# Designing a minibinder for the ATP synthase epsilon chain

The target is the ATP synthase epsilon chain from Hyphomicrobiales.

Target sequence: MAKSFLFELVSPEQLLLSEQAQEVVLPGSEGYMTILPDHSPVMTSVTPGVITVKTATGQMSFVVYGGFADINRHGCSLLAESAVSLEKFDEQDLERRINEARDVFNEAENDEARNKAEDFLHQLTSVENVISTI

Starting binder sequence: SSSPLSFEQAVDIIEKFSKYLDPEDKEKIESMIKEAGDDEEAYKELFKILIELLKEQIEEYKALNQ

Predicted complex (target, then binder):
Amino acid sequence: MAKSFLFELVSPEQLLLSEQAQEVVLPGSEGYMTILPDHSPVMTSVTPGVITVKTATGQMSFVVYGGFADINRHGCSLLAESAVSLEKFDEQDLERRINEARDVFNEAENDEARNKAEDFLHQLTSVENVISTI
Amino acid sequence: SSSPLSFEQAVDIIEKFSKYLDPEDKEKIESMIKEAGDDEEAYKELFKILIELLKEQIEEYKALNQ
């Protein structure tokens, strides 16, 4: 039998996925990372980007707009601030999020807030590029 | 030595998402955050509890709105 682990993707109002996965690729704090069965324990923030989940029956992708993941030998649980399946991805929603993030950057009151807003804006504007490479 | 950035972000995320819980569950999580301090294992347990509470609330609201 192929090895798998439980992957759960949860947003405040929706359980988007709860399945056995063979591989999950997610945008961690230091870049995209690959989660396989028996992964060593780690907790990471999740930046805006695309989650890809391989299961025994196929592959699924989700657009995520921030969150947090707890990874261990038995599974991966991801709590997303907002996420949508790639099939339901809305470019107008992304554009609204980019405009909002740009306003936060322009209105930042200090260098720390501005740097955080710039990083977030960069990750948001990269989402369509990541989608196009899938 | 300083804490990993992802650990501090976990605290912020747990606090942020607790706001979506019904009041009694929100108070439970907020109390557990105060008790956890900087205990990493306590936050891992909190994260699991938060996820389970959100899943239960999602299912409960589906039942009420059908």
């Amino acid at each position: 039998m192929a090895k798998s682990f439980l992957f759960e993707l949860v947003s405040p109002e929706q359980l988007l996925l709860s399945e056995q996965a063979q591989e999950v690729v997610l945008p961690g704090s230091e870049g995209y990372m690959t989660i396989l069965p028996d992964h060593s324990p780690v907790m990471t923030s999740v930046t805006p980007g695309v989650i890809t989940v391989k299961t025994a029956t196929g592959q699924m992708s989700f657009v995520v707009y921030g969150g947090f993941a707890d990874i261990n030998r038995h599974g991966c649980s991801l709590l997303a601030e907002s996420a949508v399946s790639l099939e339901k991805f809305d470019e107008q929603d992304l554009e609204r999020r980019i405009n909002e993030a740009r306003d936060v950057f322009n209105e930042a009151e200090n260098d720390e807030a501005r740097n955080k807003a710039e990083d977030f804006l960069h990750q948001l504007t990269s989402v369509e590029n990541v989608i196009s490479t899938i | 030595s300083s804490s990993p950035l992802s650990f501090e972000q976990a605290v912020d995320i747990i606090e942020k998402f607790s706001k979506y819980l019904d009041p009694e569950d929100k108070e439970k999580i907020e109390s557990m955050i105060k008790e956890a301090g900087d205990d990493e294992e306590a936050y891992k347990e909190l994260f699991k509890i938060l996820i389970e509470l959100l899943k239960e609330q999602i299912e409960e609201y589906k039942a009420l709105n059908q």

All structures and binding outcomes described here come from computation, and none has been measured.

## The strand and loop around the target's Pro12

What does L50I+I58H, in the binder's third helix, do to the starting design, our first template?

Prediction: The mutant ranks far worse. Binder Leu50 rests against the target's Leu79, which Ile50 only grazes. His58 keeps Ile58's contacts with target Pro12, Glu13 and Gln14, reaches Leu15 and hydrogen-bonds to the target's backbone. Looser packing or the cost of burying a polar ring may outweigh those bonds, but the two mutations cannot be separated.

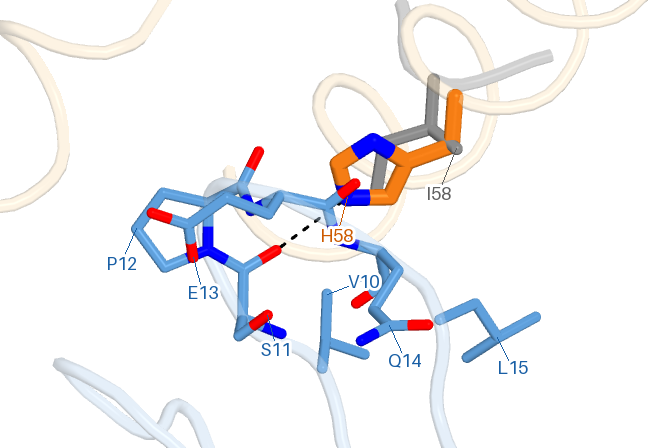
I58H beside target residues Val10 to Leu15, with the old side chain gray, the new one orange and the target's residues blue. Only one of the repeated predictions is pictured each time, with dashes for its possible hydrogen bonds; only those that persist from model to model count as bonds in the text.

How does Q9L+Y20L, in the first helix, fare?

Prediction: The pair is expected to hurt badly. In the template, Gln9 brushes the target's Ser45 and Tyr20 lies against its Pro12. The mutant cannot be placed reliably, so its contacts are unknown. Aromatic rings pack well on proline, and losing one may contribute.

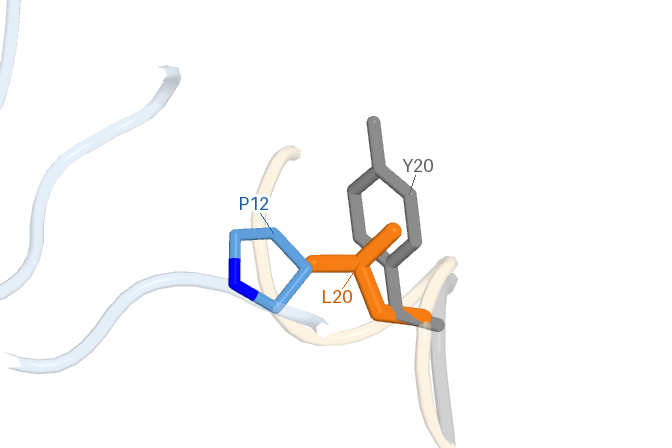
Y20L near target Pro12, with the mutant laid onto the template's pose.

What about Q9D alone?

Prediction: It is predicted to be neutral. Asp9 gives up the faint contact with target Ser45 and finds no lasting partner, while binder Phe47 gains the target's Met43. Gln9 seems to contribute little in this template.

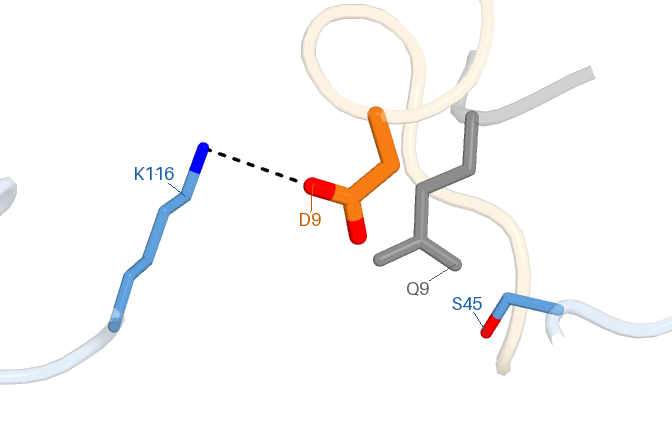
Q9D with target Ser45 and Lys116.

## The strand face around the target's Leu79

What follows from L54H in the third helix?

Prediction: It is predicted to destabilize the complex severely. Binder Leu54 sits against the target's Leu79, and with histidine there no dependable binding arrangement emerges. A polar side chain probably suits this hydrophobic patch poorly.

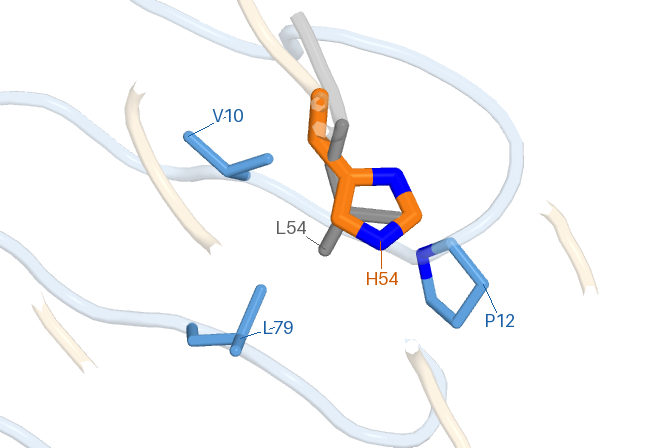
L54H with target Val10, Pro12 and Leu79.

How does E40Y+L54F, in the same helix, compare?

Prediction: This mutant scores above the template and replaces it. Phe54 keeps the contact with target Leu79 and extends to Pro12, although binder Phe47 loses the target's Asp70 and Leu79. Binder residue 40 has no consistent partner as either glutamate or tyrosine. The larger nonpolar side chain at 54 is thus the likelier cause, though it is not tested alone.

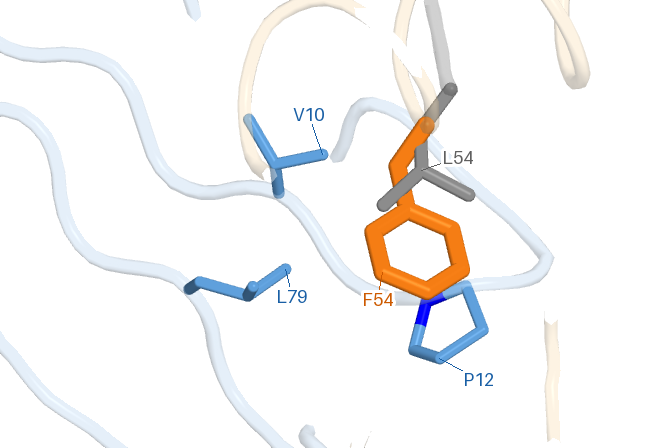
L54F with target Val10, Pro12 and Leu79.

What does F17L, in the first helix, do to this template?

Prediction: It is predicted to be strongly deleterious. Binder Phe17 spans the target's Pro12, Gly67, Leu79, Ala80 and Glu81, of which leucine retains only Leu79 and Glu81. In this pose the smaller side chain apparently leaves too much uncovered, despite a new contact between binder Leu5 and target Ser45.

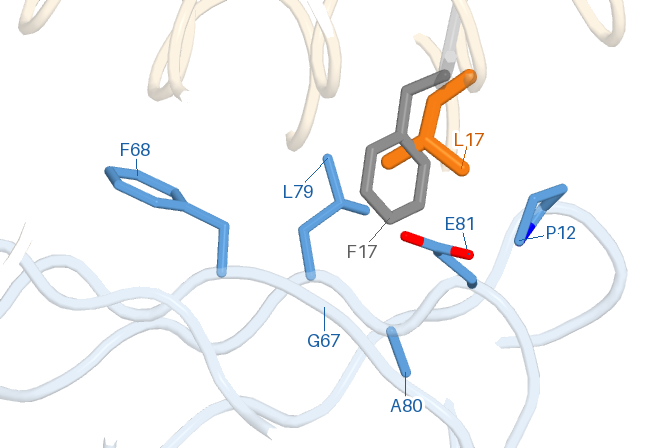
F17L among target Pro12, Gly67, Phe68, Leu79, Ala80 and Glu81.

And if it comes with two third-helix mutations, as F17L+L50Y+I51F?

Prediction: The mutant scores far below the template. Binder Phe17, Leu50 and Ile51 all touch the target's Leu79 beforehand, and no trustworthy pose is found afterward. F17L is already costly here, so this says little about either added ring.

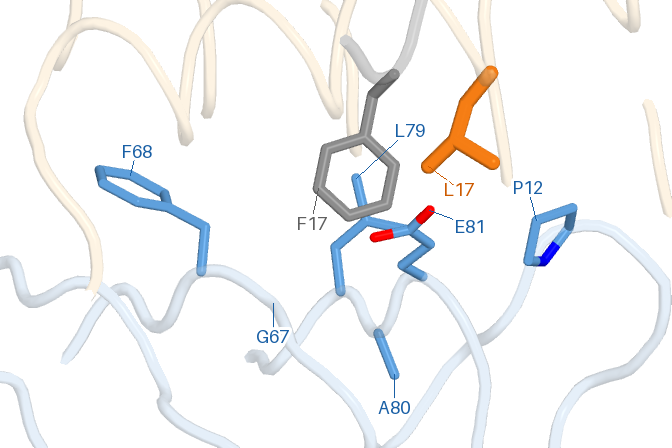
F17L in the triple mutant, with target Pro12, Gly67, Phe68 and Leu79 to Glu81.

What is the effect of A10L+K48R+I51F, spread over the first and third helices?

Prediction: The set is predicted to stabilize the complex and is carried forward. Leu10 reaches the target's Met43 and Phe68, where alanine has no stable contact. Arg48 forms a salt bridge with target Asp70, which lysine hardly reaches. Phe51 adds the target's Glu8, Val10, Ser77 and Leu78 to isoleucine's contact with Leu79.

The pose also shifts, and binder Phe47 regains target Asp70 and Leu79. Fuller packing and charge pairing are both plausible contributors, but no single mutation can take the credit.

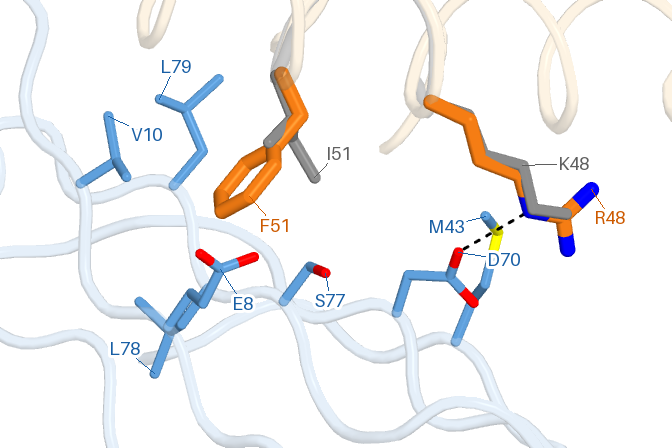
I51F and K48R with target Glu8, Val10, Met43, Asp70 and Ser77 to Leu79.

## The rim at the target's Pro12, Ser45 and Glu8

How does the new template respond to Y20H?

Prediction: The mutant ranks about level, and Tyr20 stays. Histidine lies against the target's Pro12 as tyrosine does, and binder Leu5 picks up target Phe68. A smaller flat ring appears sufficient here.

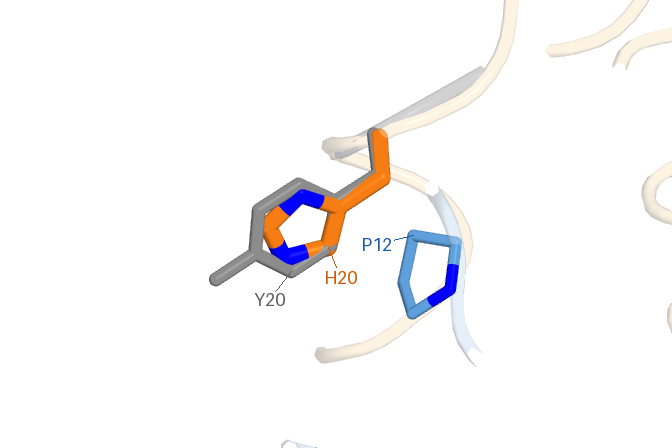
Y20H beside target Pro12.

What happens with Q9T+K55R?

Prediction: The pair is expected to hurt. Thr9 sits more closely against target Ser45 and Phe68 than glutamine does. In the third helix, Arg55 preserves lysine's salt bridge to the target's Glu8 but loses its Val10. Among other rearrangements, binder Phe17 and Phe51 lose target Glu81 and Leu78, respectively. Keeping a charge need not preserve packing, though either mutation could be responsible.

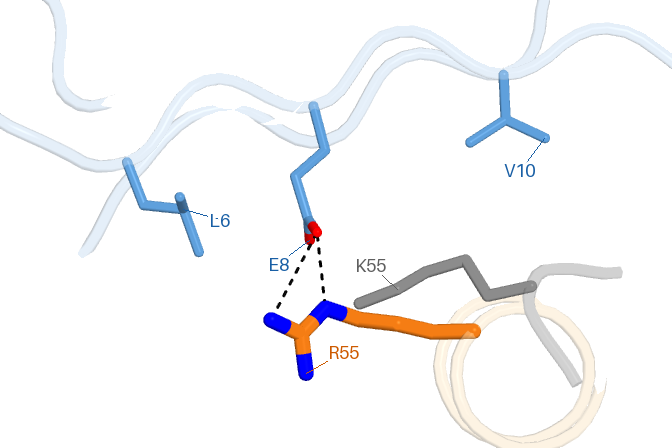
K55R with target Leu6, Glu8 and Val10.

## The hydrophobic centre at the target's Phe68 and Leu79

Where does F47L+F54L, in the third helix, rank?

Prediction: It scores about the same, leaving the template unchanged. Of Phe47's target partners, Met43, Phe68, Asp70 and Leu79, Leu47 keeps only Phe68. Leu54 holds target Leu79 but loses Pro12. Meanwhile binder Leu5 settles against the target's Met43 and Thr44 and makes a backbone hydrogen bond with Met43, which may offset the losses.

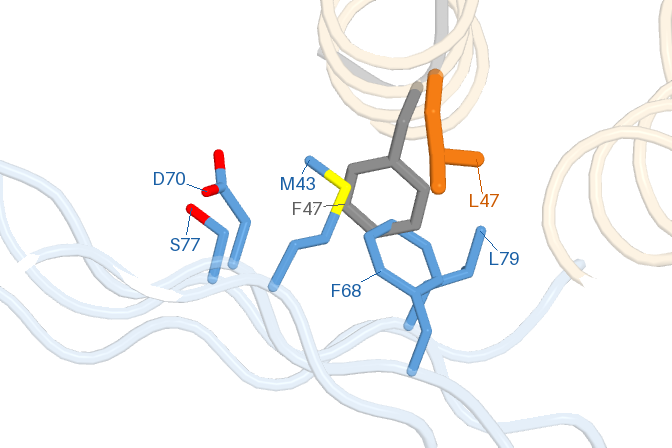
F47L with target Met43, Phe68, Asp70, Ser77 and Leu79.

What does F17L do on the current template?

Prediction: It is predicted to be beneficial and joins the template. Here Phe17 touches the target's Leu79, Ala80 and Glu81, whereas Leu17 touches Pro12, Leu79 and Glu81. Binder Gln9 also gains packing with target Phe68, and binder Ile13 with target Glu81.

The same mutation ranks far worse before A10L+K48R+I51F. The shifted pose probably changes the space available, since leucine now gains the Pro12 contact that it earlier loses.

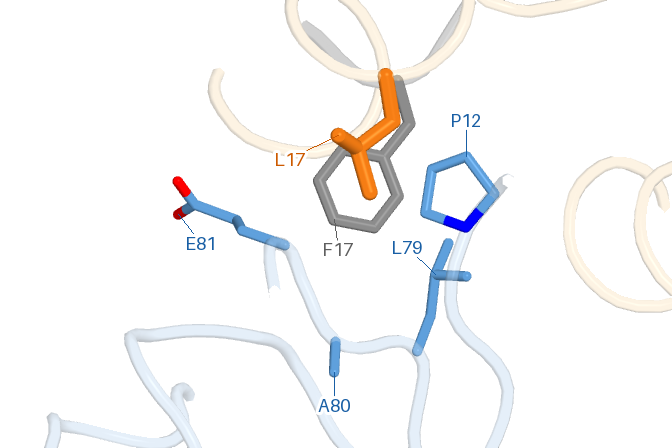
F17L with target Pro12, Leu79, Ala80 and Glu81.

## The target's Pro12 loop and neighbouring strands

What comes of V11K+E15L+Y20S, all in the first helix?

Prediction: The mutant ranks far below the template. Binder positions 11 and 15 have no persistent target contact before or after, and Ser20 still meets target Pro12. The binder's Glu8 loses a salt bridge to target Lys116, along with a like-charge approach to Glu112, and binder Gln9 leaves target Phe68. The lost ring or effects within the binder may matter, but the contacts do not settle it.

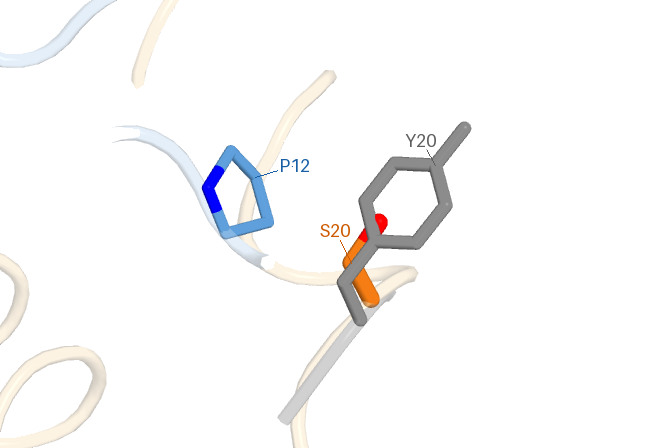
Y20S in the triple mutant, beside target Pro12.

How does Y40D+L50D+I58V, along the third helix, fare?

Prediction: It is expected to hurt greatly. In the template, Tyr40 skims the target's Met43, Leu50 meets its Leu79, and Ile58 covers its Pro12 to Leu15. The mutant has no reliable placement. A charge beside target Leu79 is a reasonable suspect, although the other mutations may share the blame.

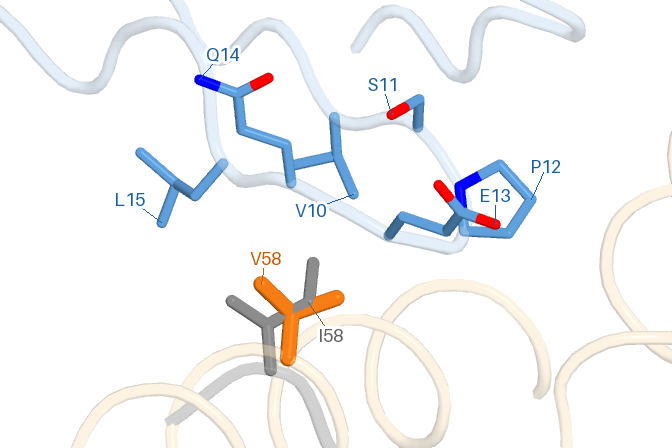
I58V near target Val10 to Leu15, with the mutant laid onto the template's pose.

What about L17A+K44V+F51Y?

Prediction: The combination is predicted to be highly deleterious. Beforehand, binder Leu17 and Phe51 both contact the target's Leu79, and Lys44, in the third helix, leans on target Met43. Afterward the pose is too uncertain to read. Alanine may leave a gap, and tyrosine may bury a hydroxyl, but neither effect is isolated.

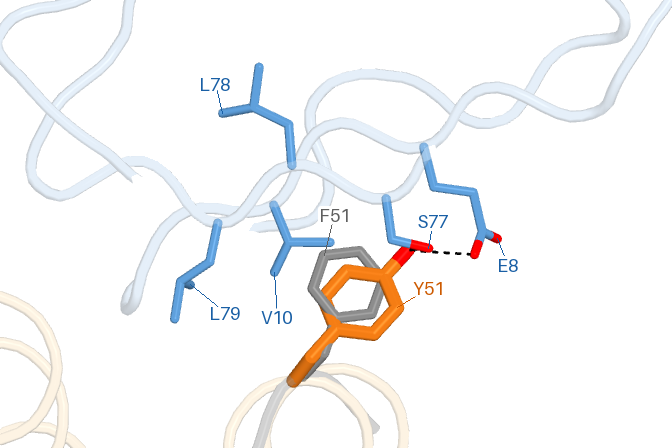
F51Y with target Glu8, Val10 and Ser77 to Leu79.

How does L17A+K55L+I58L compare with the template?

Prediction: It ranks much worse. Ala17 loses target Pro12 and Glu81 and scarcely reaches Leu79. Leu55 still touches the target's Glu8 but cannot form a salt bridge and loses Val10, while Leu58 trades target Pro12 for Val10. Binder Asp12 also approaches the like-charged target Glu81. Lost packing and poorer charge pairing probably combine.

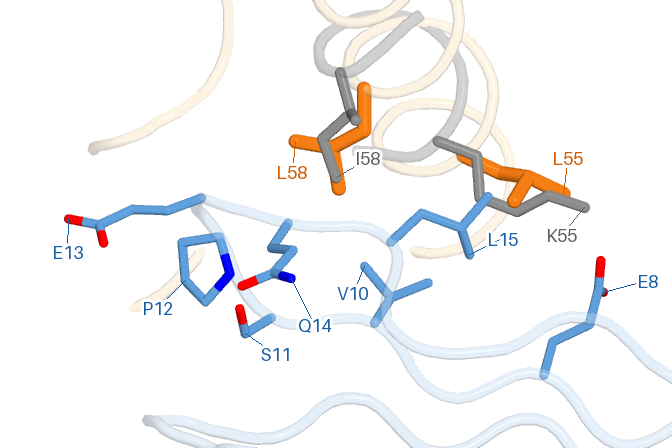
I58L and K55L with target Glu8 and Val10 to Leu15.

What does Y20S do by itself?

Prediction: It scores below the template, which is retained. Serine still touches the target's Pro12, but presumably offers less surface than a tyrosine or histidine ring. The drop is smaller than with V11K+E15L+Y20S, suggesting that the other two mutations together add a cost.

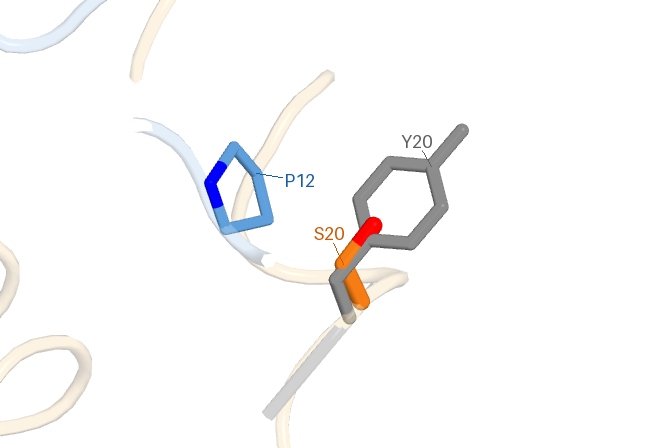
Y20S beside target Pro12.

## The interface as a whole

The best design carries A10L+F17L+E40Y+K48R+I51F+L54F. It ranks far better than the start, and its interface is predicted with confidence.

Final binder sequence: SSSPLSFEQLVDIIEKLSKYLDPEDKEKIESMIKEAGDDYEAYKELFRILFELFKEQIEEYKALNQ

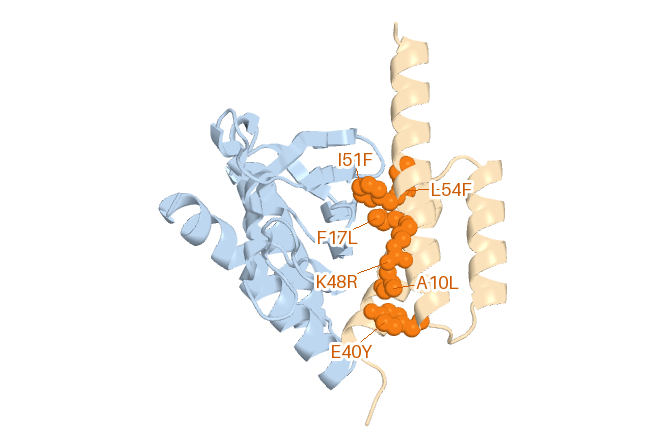
The final complex, with the target pale blue, the binder pale orange and side chains that differ from the start as orange spheres.

The predictions favor broad hydrophobic coverage of the target's strands. Binder Leu17, Phe47, Leu50, Phe51 and Phe54 surround the target's Leu79, while binder Leu10 and Ile13 cover its Phe68. Larger is not always better: leucines at 47 and 54 are tolerated together, and the choice between leucine and phenylalanine at 17 depends on the rest of the binder.

At the edges, they favor a ring at binder position 20 against target Pro12. The best design also keeps Ile58 along that loop and pairs its Lys16, Arg48 and Lys55 with the target's Glu81, Asp70 and Glu8, respectively.

Single mutations argue against histidine at binder position 54 and serine at 20. Alanine at 17, aspartate at 50 and replacements for Lys55 or Ile58 also look unfavorable, with less certainty because they appear only in combinations.